Mutating a minibinder against a bacterial polyketide cyclase / dehydrase and lipid transport protein

The site on this bacterial target, a polyketide cyclase / dehydrase and lipid transport protein, poses a problem of mixed chemistry. Aromatic and aliphatic side chains, many on helices, lie alongside lysine and arginine, so a binder must cover nonpolar surface while accommodating positive charge. Nothing here is measured; all structures and outcomes are computed.

Target sequence: MERLPYIDEHAITLDANRADTWSALLRVMCRDPHDATTVPVGFVLDEARAPARFALKGRHWFAVYRWVFELDELDGAARTRLRAATWAAFPGIHGKAYRALVIGTGAHRVAVRWTLKRVAARVHSRRTPVP

Starting binder sequence: PPPGYSESGYSPAIFFKILRRFLVNFARAMLEEVAAKRARVPERPEPDPEPDDEDEEEALEEIIEDLEDAAIVLKAAELMQAFSEIL

Folding the sequences together gives this model.
């Protein structure tokens, strides 16, 4: 299942360990941050290997895609590099049109960058909801 | 509708209309986040030194970039609407 074309990768570096970054990532990505399966509409959880890898997959009429977040330790685990990579295929004429509308316009790049910004914002607040 | 798999009963044109609505809502959320950022006073415990032109310029550049990002999403939504009308 690794035959999807590579699209891009975006990354940020956070002044937080992987556990805190992982928690912030799930708070951004999941409806219930304690249930990694509660992923956004259009996706299904492919793998959640805390605190290192959160992989999503999906498909619809115009695309088959994977969206993968990986967390790398930096500086003795004091910091984390969060990488978000995308693979996708766009079959047929309608798929190619969809690619132009999503990739060619820059909408995909913006969506990924804003997702990473939201994770960074949650890391800086560092408040885990406790009942 | 179940995510990630083909949805029986959807046409390509209906799909693009749904996607357009999603993109418009995404851009609205982006703009609300930008407005919240502009309204928020920095909360630093130490006294703020004299304003630095570089700091103000960086803050303005970030706001402009965020607004440009929202415009990109809205343009994509506009193109999706136009494309759906051809299908």
């Amino acid at each position: 299942m690794e035959r999807l074309p590579y699209i891009d990768e975006h990354a940020i570096t956070l002044d937080a360990n992987r556990a805190d970054t992982w928690s912030a990532l799930l708070r951004v990505m999941c409806r219930d941050p304690h249930d990694a399966t509660t992923v956004p509409v259009g996706f299904v959880l492919d793998e959640a290997r805390a605190p290192a890898r959160f992989a999503l997959k999906g498909r619809h009429w115009f695309a088959v895609y994977r969206w993968v977040f990986e967390l790398d330790e930096l500086d003795g685990a004091a910091r984390t590099r969060l990488r978000a990579a995308t693979w996708a295929a766009f079959p047929g004429i309608h798929g190619k049109a969809y690619r132009a509308l999503v990739i060619g316009t820059g909408a995909h790049r913006v969506a990924v960058r804003w997702t990473l910004k939201r994770v960074a914002a949650r890391v800086h607040s560092r408040r885990t909801p406790v009942p | 509708p179940p995510p990630g798999y083909s949805e029986s009963g959807y046409s390509p044109a209906i799909f693009f209309k749904i996607l357009r609505r999603f993109l418009v809502n995404f851009a609205r959320a982006m703009l609300e986040e930008v407005a919240a950022k502009r309204a928020r006073v920095p909360e630093r415990p130490e006294p703020d030194p004299e304003p630095d032109d570089e700091d103000e310029e960086e803050a303005l550049e970030e706001i402009i970039e965020d607004l440009e990002d929202a415009a990109i999403v809205l343009k994509a939504a506009e193109l999706m609407q136009a494309f759906s009308e051809i299908l």

The binder has 87 residues and meets the site mainly through two helices. Each mutation is made in the current lead, the best design so far, and compared with it.

Trial 1. Bottom line on Leu19 to Met: improved predicted binding. Leu19, on binder helix 1, rests against target Tyr98, whereas methionine only grazes that ring. The contacts do not explain the gain, though an unbranched, flexible side chain may be easier to fit here. The Met19 variant becomes the current lead.

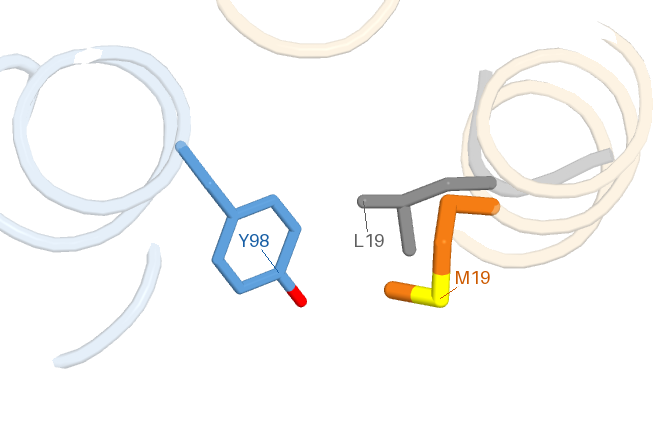
Leu19 to Met beside target Tyr98, with the old side chain in gray, the new one in orange and the target in blue. The close-ups each come from a single predicted structure, whose polar contacts are dashed; the discussion ignores those that don't recur across predictions.

Trial 2. For the Met30 to Leu variant, the computed strength of binding shrinks. Met30, on helix 1, touches target Val110 and Trp114, and leucine keeps only Trp114. Despite small packing gains elsewhere, binder Glu33 loses its salt bridge to target Arg118, and binder Asp66 comes off Trp114. Methionine's longer reach probably matters, and it stays.

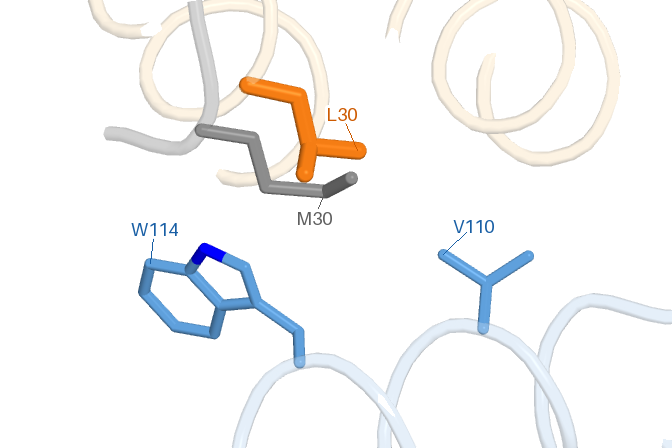
Met30 to Leu, with target Val110 and Trp114.

Trial 3. Predicted affinity for the target after Glu33 to Gln: reduced. Glu33, on helix 1, lies against target Trp114, hydrogen-bonds to it and forms a salt bridge with target Arg118. Glutamine, similar in shape but neutral, keeps only the packing, which suggests that the carboxylate itself contributes. The current lead stands.

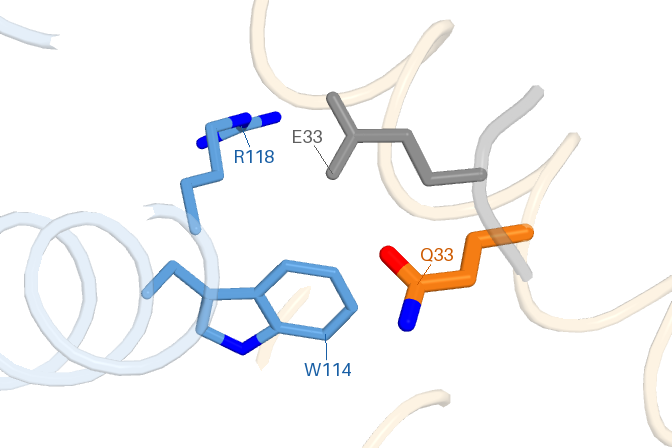
Glu33 to Gln, with target Trp114 and Arg118.

Trial 4. Modelled effect on affinity, Met30 to Glu: strongly detrimental. Glutamate still touches target Trp114 but, like leucine, misses Val110, and binder Glu33 loses its contacts with target Trp114 and Arg118. A charge on this nonpolar patch, one turn from another carboxylate, plausibly adds to the cost of lost packing. Met30 is retained.

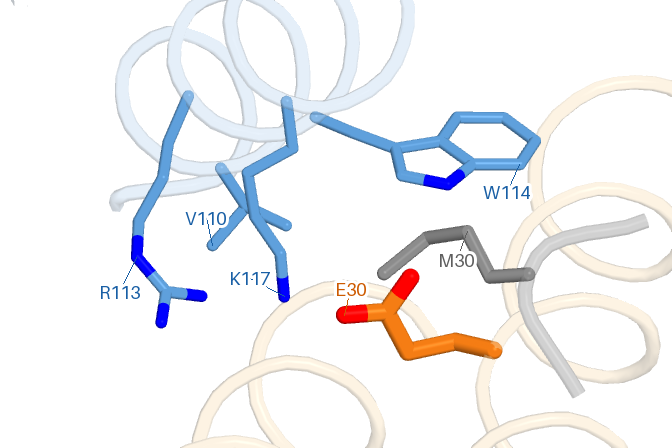
Met30 to Glu, with target Val110, Arg113, Trp114 and Lys117.

Trial 5. The predicted change in binding for Ala76 to Ser is a large decrease. Ala76, on helix 2, sits against target Thr105. The serine variant cannot be placed reliably on the target, so its contacts are unknown. Burying a hydroxyl without a partner is one possible penalty. The mutation is dropped.

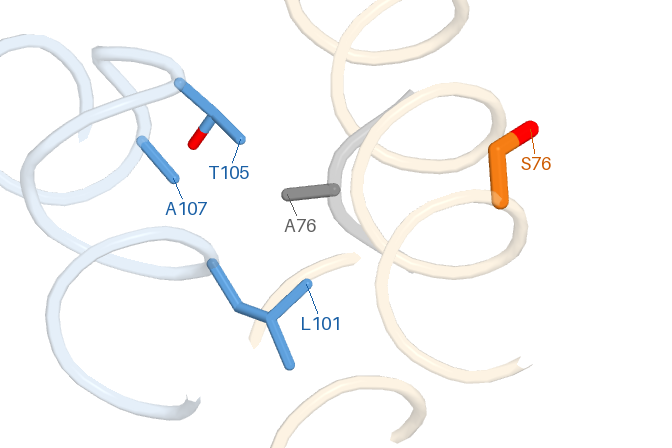
Ala76 to Ser, with the variant laid onto the earlier design's pose near target Leu101, Thr105 and Ala107.

Trial 6. Bottom line on Ser11 to Thr: predicted binding essentially unaffected. Either residue at this helix 1 position just brushes target Trp61. Binder Pro12 gains contact with that ring, without evident benefit. The current lead keeps serine.

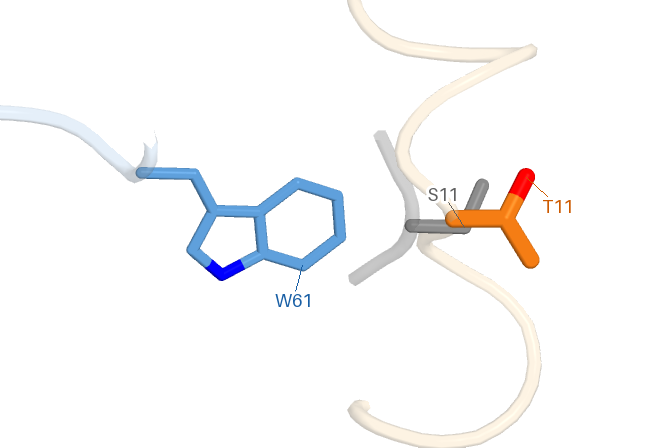
Ser11 to Thr, with target Trp61.

Trial 7. For the Ile72 to Lys variant, modelled binding weakens. Ile72, on helix 2, fits against target Gly106 and Val110. Lysine keeps Val110, loses Gly106 and brings its positive charge near target Arg109. Poorer fit and repulsion probably both contribute, and isoleucine stays.

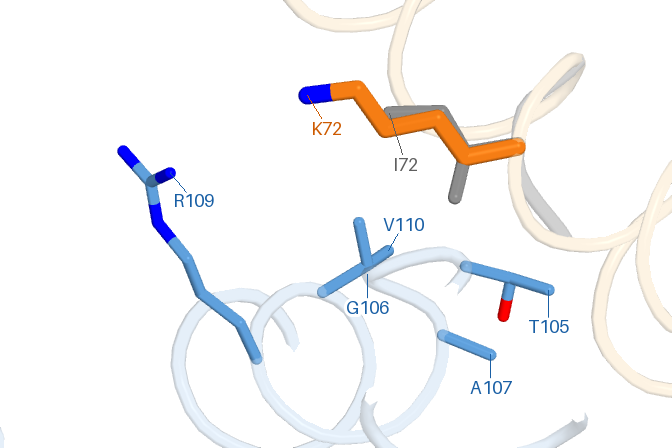
Ile72 to Lys, with target residues including Gly106, Arg109 and Val110.

Trial 8. Expected affinity after Asp66 to Glu: reduced. Both acids at this helix 2 position touch target Trp114 and pair with target Lys117. However, binder Glu33 loses its hydrogen bond to Trp114 and its salt bridge to target Arg118, so the extra methylene may disturb the arrangement around the shared tryptophan. Asp66 is kept.

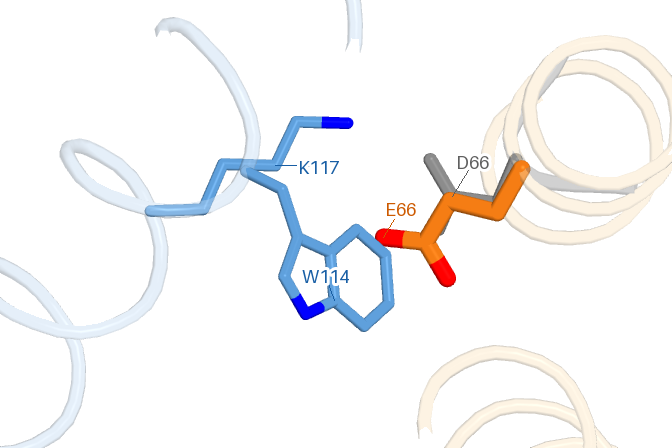
Asp66 to Glu, with target Trp114 and Lys117.

Trial 9. Predicted effect on affinity, Ile72 to Arg: strongly detrimental. Arginine gives up target Gly106 and Val110 and finds no lasting replacement. The binder shifts, its Pro12 leaving target Phe62 and its Glu33 losing the hydrogen bond to target Trp114. As with lysine, a long cation seems ill suited to this spot. The current lead is unchanged.

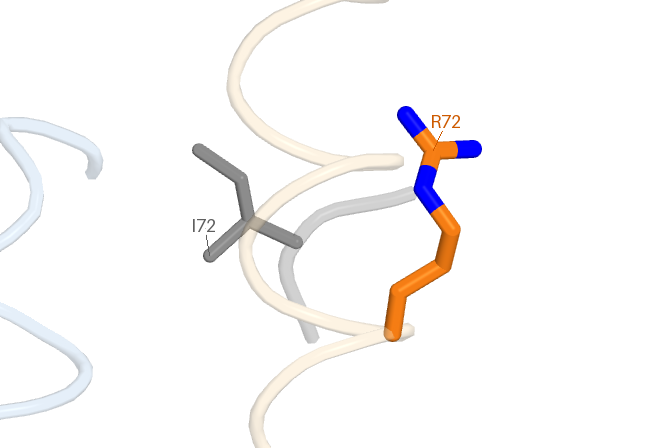
Ile72 to Arg, with the old binder laid onto the new pose and no target residue close enough to draw.

Trial 10. The computed change in binding for Pro1 to Val is a decrease. Neither residue, in the binder's N-terminal loop, holds a stable contact with the target. Binder Pro12 picks up target Trp61, which leaves the decline unexplained. Proline stays.

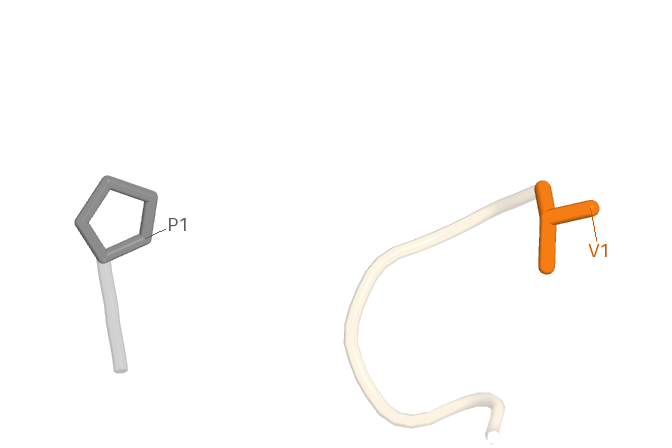
Pro1 to Val, with the old binder overlaid on the new pose and no target residue within drawing range.

Trial 11. Bottom line on Ala29 to His: poorer predicted binding. Ala29, on helix 1, lightly touches target Arg118, while histidine makes no persistent contact. Binder Pro12 gains target Trp61, but binder Glu33 loses its hydrogen bond to target Trp114. A bulky ring one turn away may unsettle Glu33. The mutation is set aside.

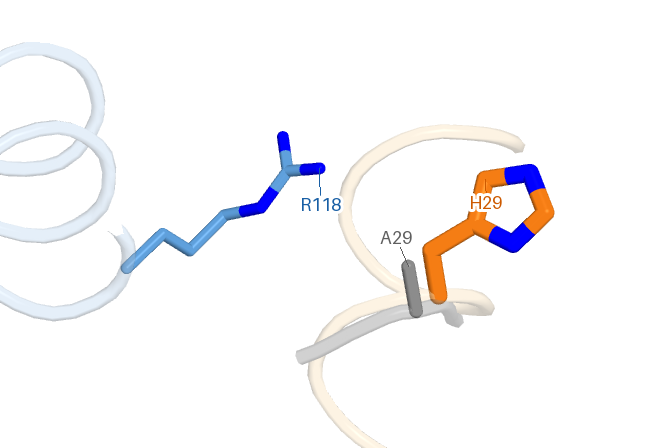
Ala29 to His, with target Arg118.

Trial 12. For the Tyr10 to Arg variant, the predicted strength of binding grows. In the current lead, Tyr10 on helix 1 only skims target Trp61, and arginine has no consistent target partner. Binder Phe16, however, gains packing against target His94 and Ala97. The benefit may therefore be indirect, through better seating of this helix. Arg10 joins Met19 in the current lead.

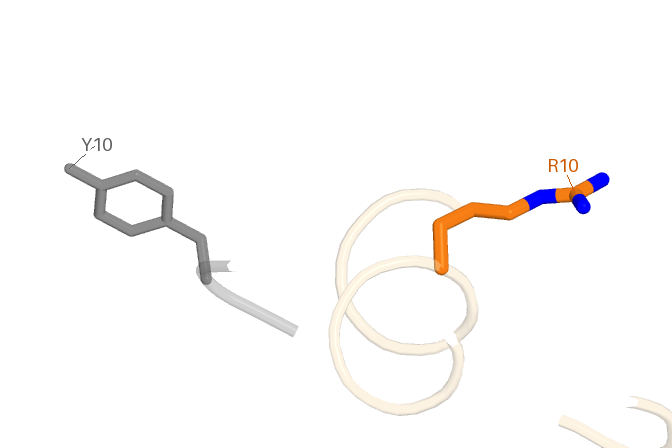
Tyr10 to Arg, with the old binder laid onto the new pose and no target residue near enough to show.

Trial 13. Computed affinity after Gly9 to Asn: about the same. Neither residue at this helix 1 position engages the target steadily, which fits a neutral result. Glycine is retained.

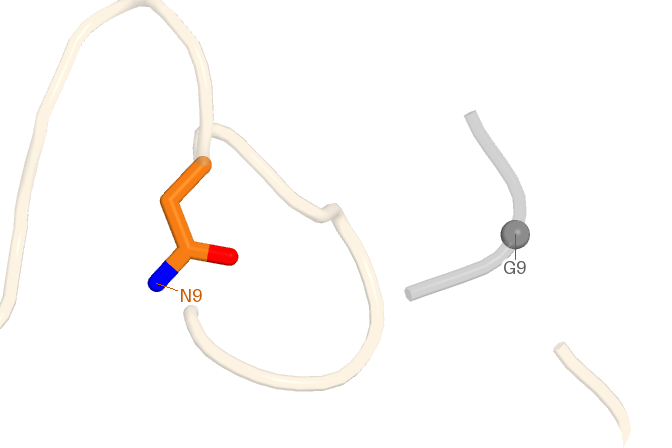
Gly9 to Asn, with the old binder overlaid on the new pose and no target residue close enough to draw.

Trial 14. Expected effect on affinity, Glu33 to Gly: strongly detrimental. Removing the side chain erases its contacts with target Trp114 and Arg118, and glycine may also loosen the helix. The binder moves, its Pro12 and Phe16 leaving target His94, and Phe16 also leaving target Ala97. A salt bridge gained between binder Asp69 and target Arg113 does not appear to compensate. Glu33 stays.

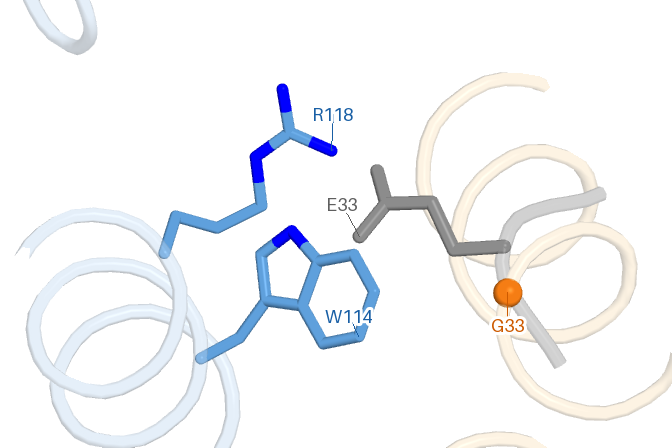
Glu33 to Gly, with target Trp114 and Arg118.

Trial 15. The modelled change in binding for Ile72 to Tyr is a large decrease. Tyrosine touches target Val110 but not Gly106. Binder Phe16 also loses target Ala97, and binder Glu33 its hydrogen bond to target Trp114. Since a neutral ring misses Gly106 just as both cations do, shape probably matters here as well as charge. Isoleucine is kept.

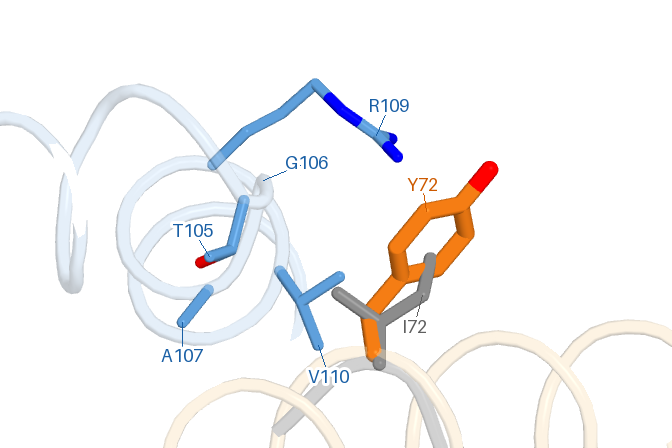
Ile72 to Tyr, with target residues including Gly106, Arg109 and Val110.

Trial 16. Bottom line on Glu33 to Met: much poorer predicted binding. Methionine lies against target Trp114 but supplies neither the hydrogen bond to it nor the salt bridge to target Arg118. Binder Asp69 gains polar contacts with target Arg113 and Trp114, while binder Phe16 loses target His94 and Ala97. As with glutamine, packing alone seems insufficient, and the mutation is dropped.

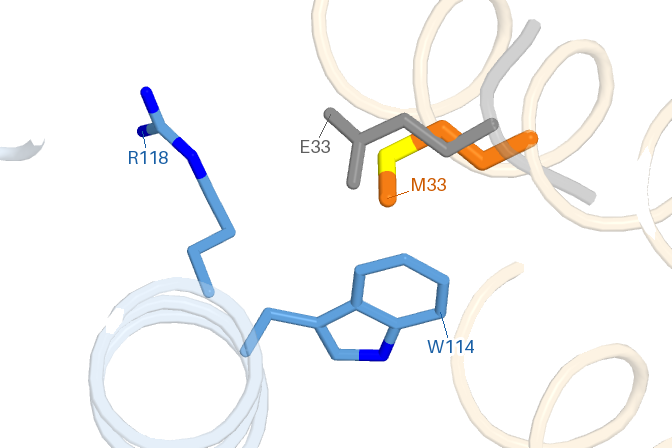
Glu33 to Met, with target Trp114 and Arg118.

The best design overall comes from trial 12 and carries Leu19 to Met and Tyr10 to Arg. It is predicted to bind far better than the starting design, and its interface is modelled with confidence.

Final binder sequence: PPPGYSESGRSPAIFFKIMRRFLVNFARAMLEEVAAKRARVPERPEPDPEPDDEDEEEALEEIIEDLEDAAIVLKAAELMQAFSEIL

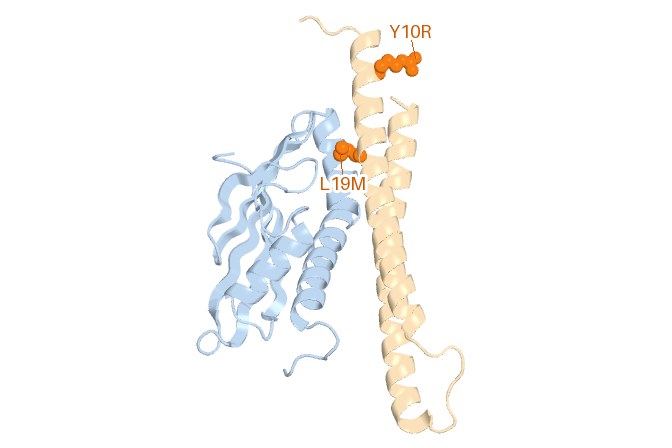
The final complex, with the target in pale blue, the binder in pale orange and the side chains that differ from the start as orange spheres.

The predictions favor a broad nonpolar face with precisely placed acids at one end. In the final model, binder Pro12, Phe15, Phe16, Met19, Met80 and Phe83 cover the target patch around Phe62, His94, Ala97, Tyr98 and Leu101. Of these, only position 19 is tested, and methionine is preferred to leucine. Nearby, arginine is preferred to tyrosine at binder position 10, apparently indirectly.

Farther along the site, the models favor binder Met30 to span target Val110 and Trp114, a compact aliphatic Ile72 against target Gly106 and Val110, and a small nonpolar Ala76 against target Thr105. They favor glutamate at binder position 33, linking target Trp114 and Arg118, and the shorter aspartate at 66, pairing with target Lys117. They argue against charge at binder position 30, long cations or a large ring at 72, a hydroxyl at 76, and any mutation that removes the Glu33 carboxylate or disturbs its contacts.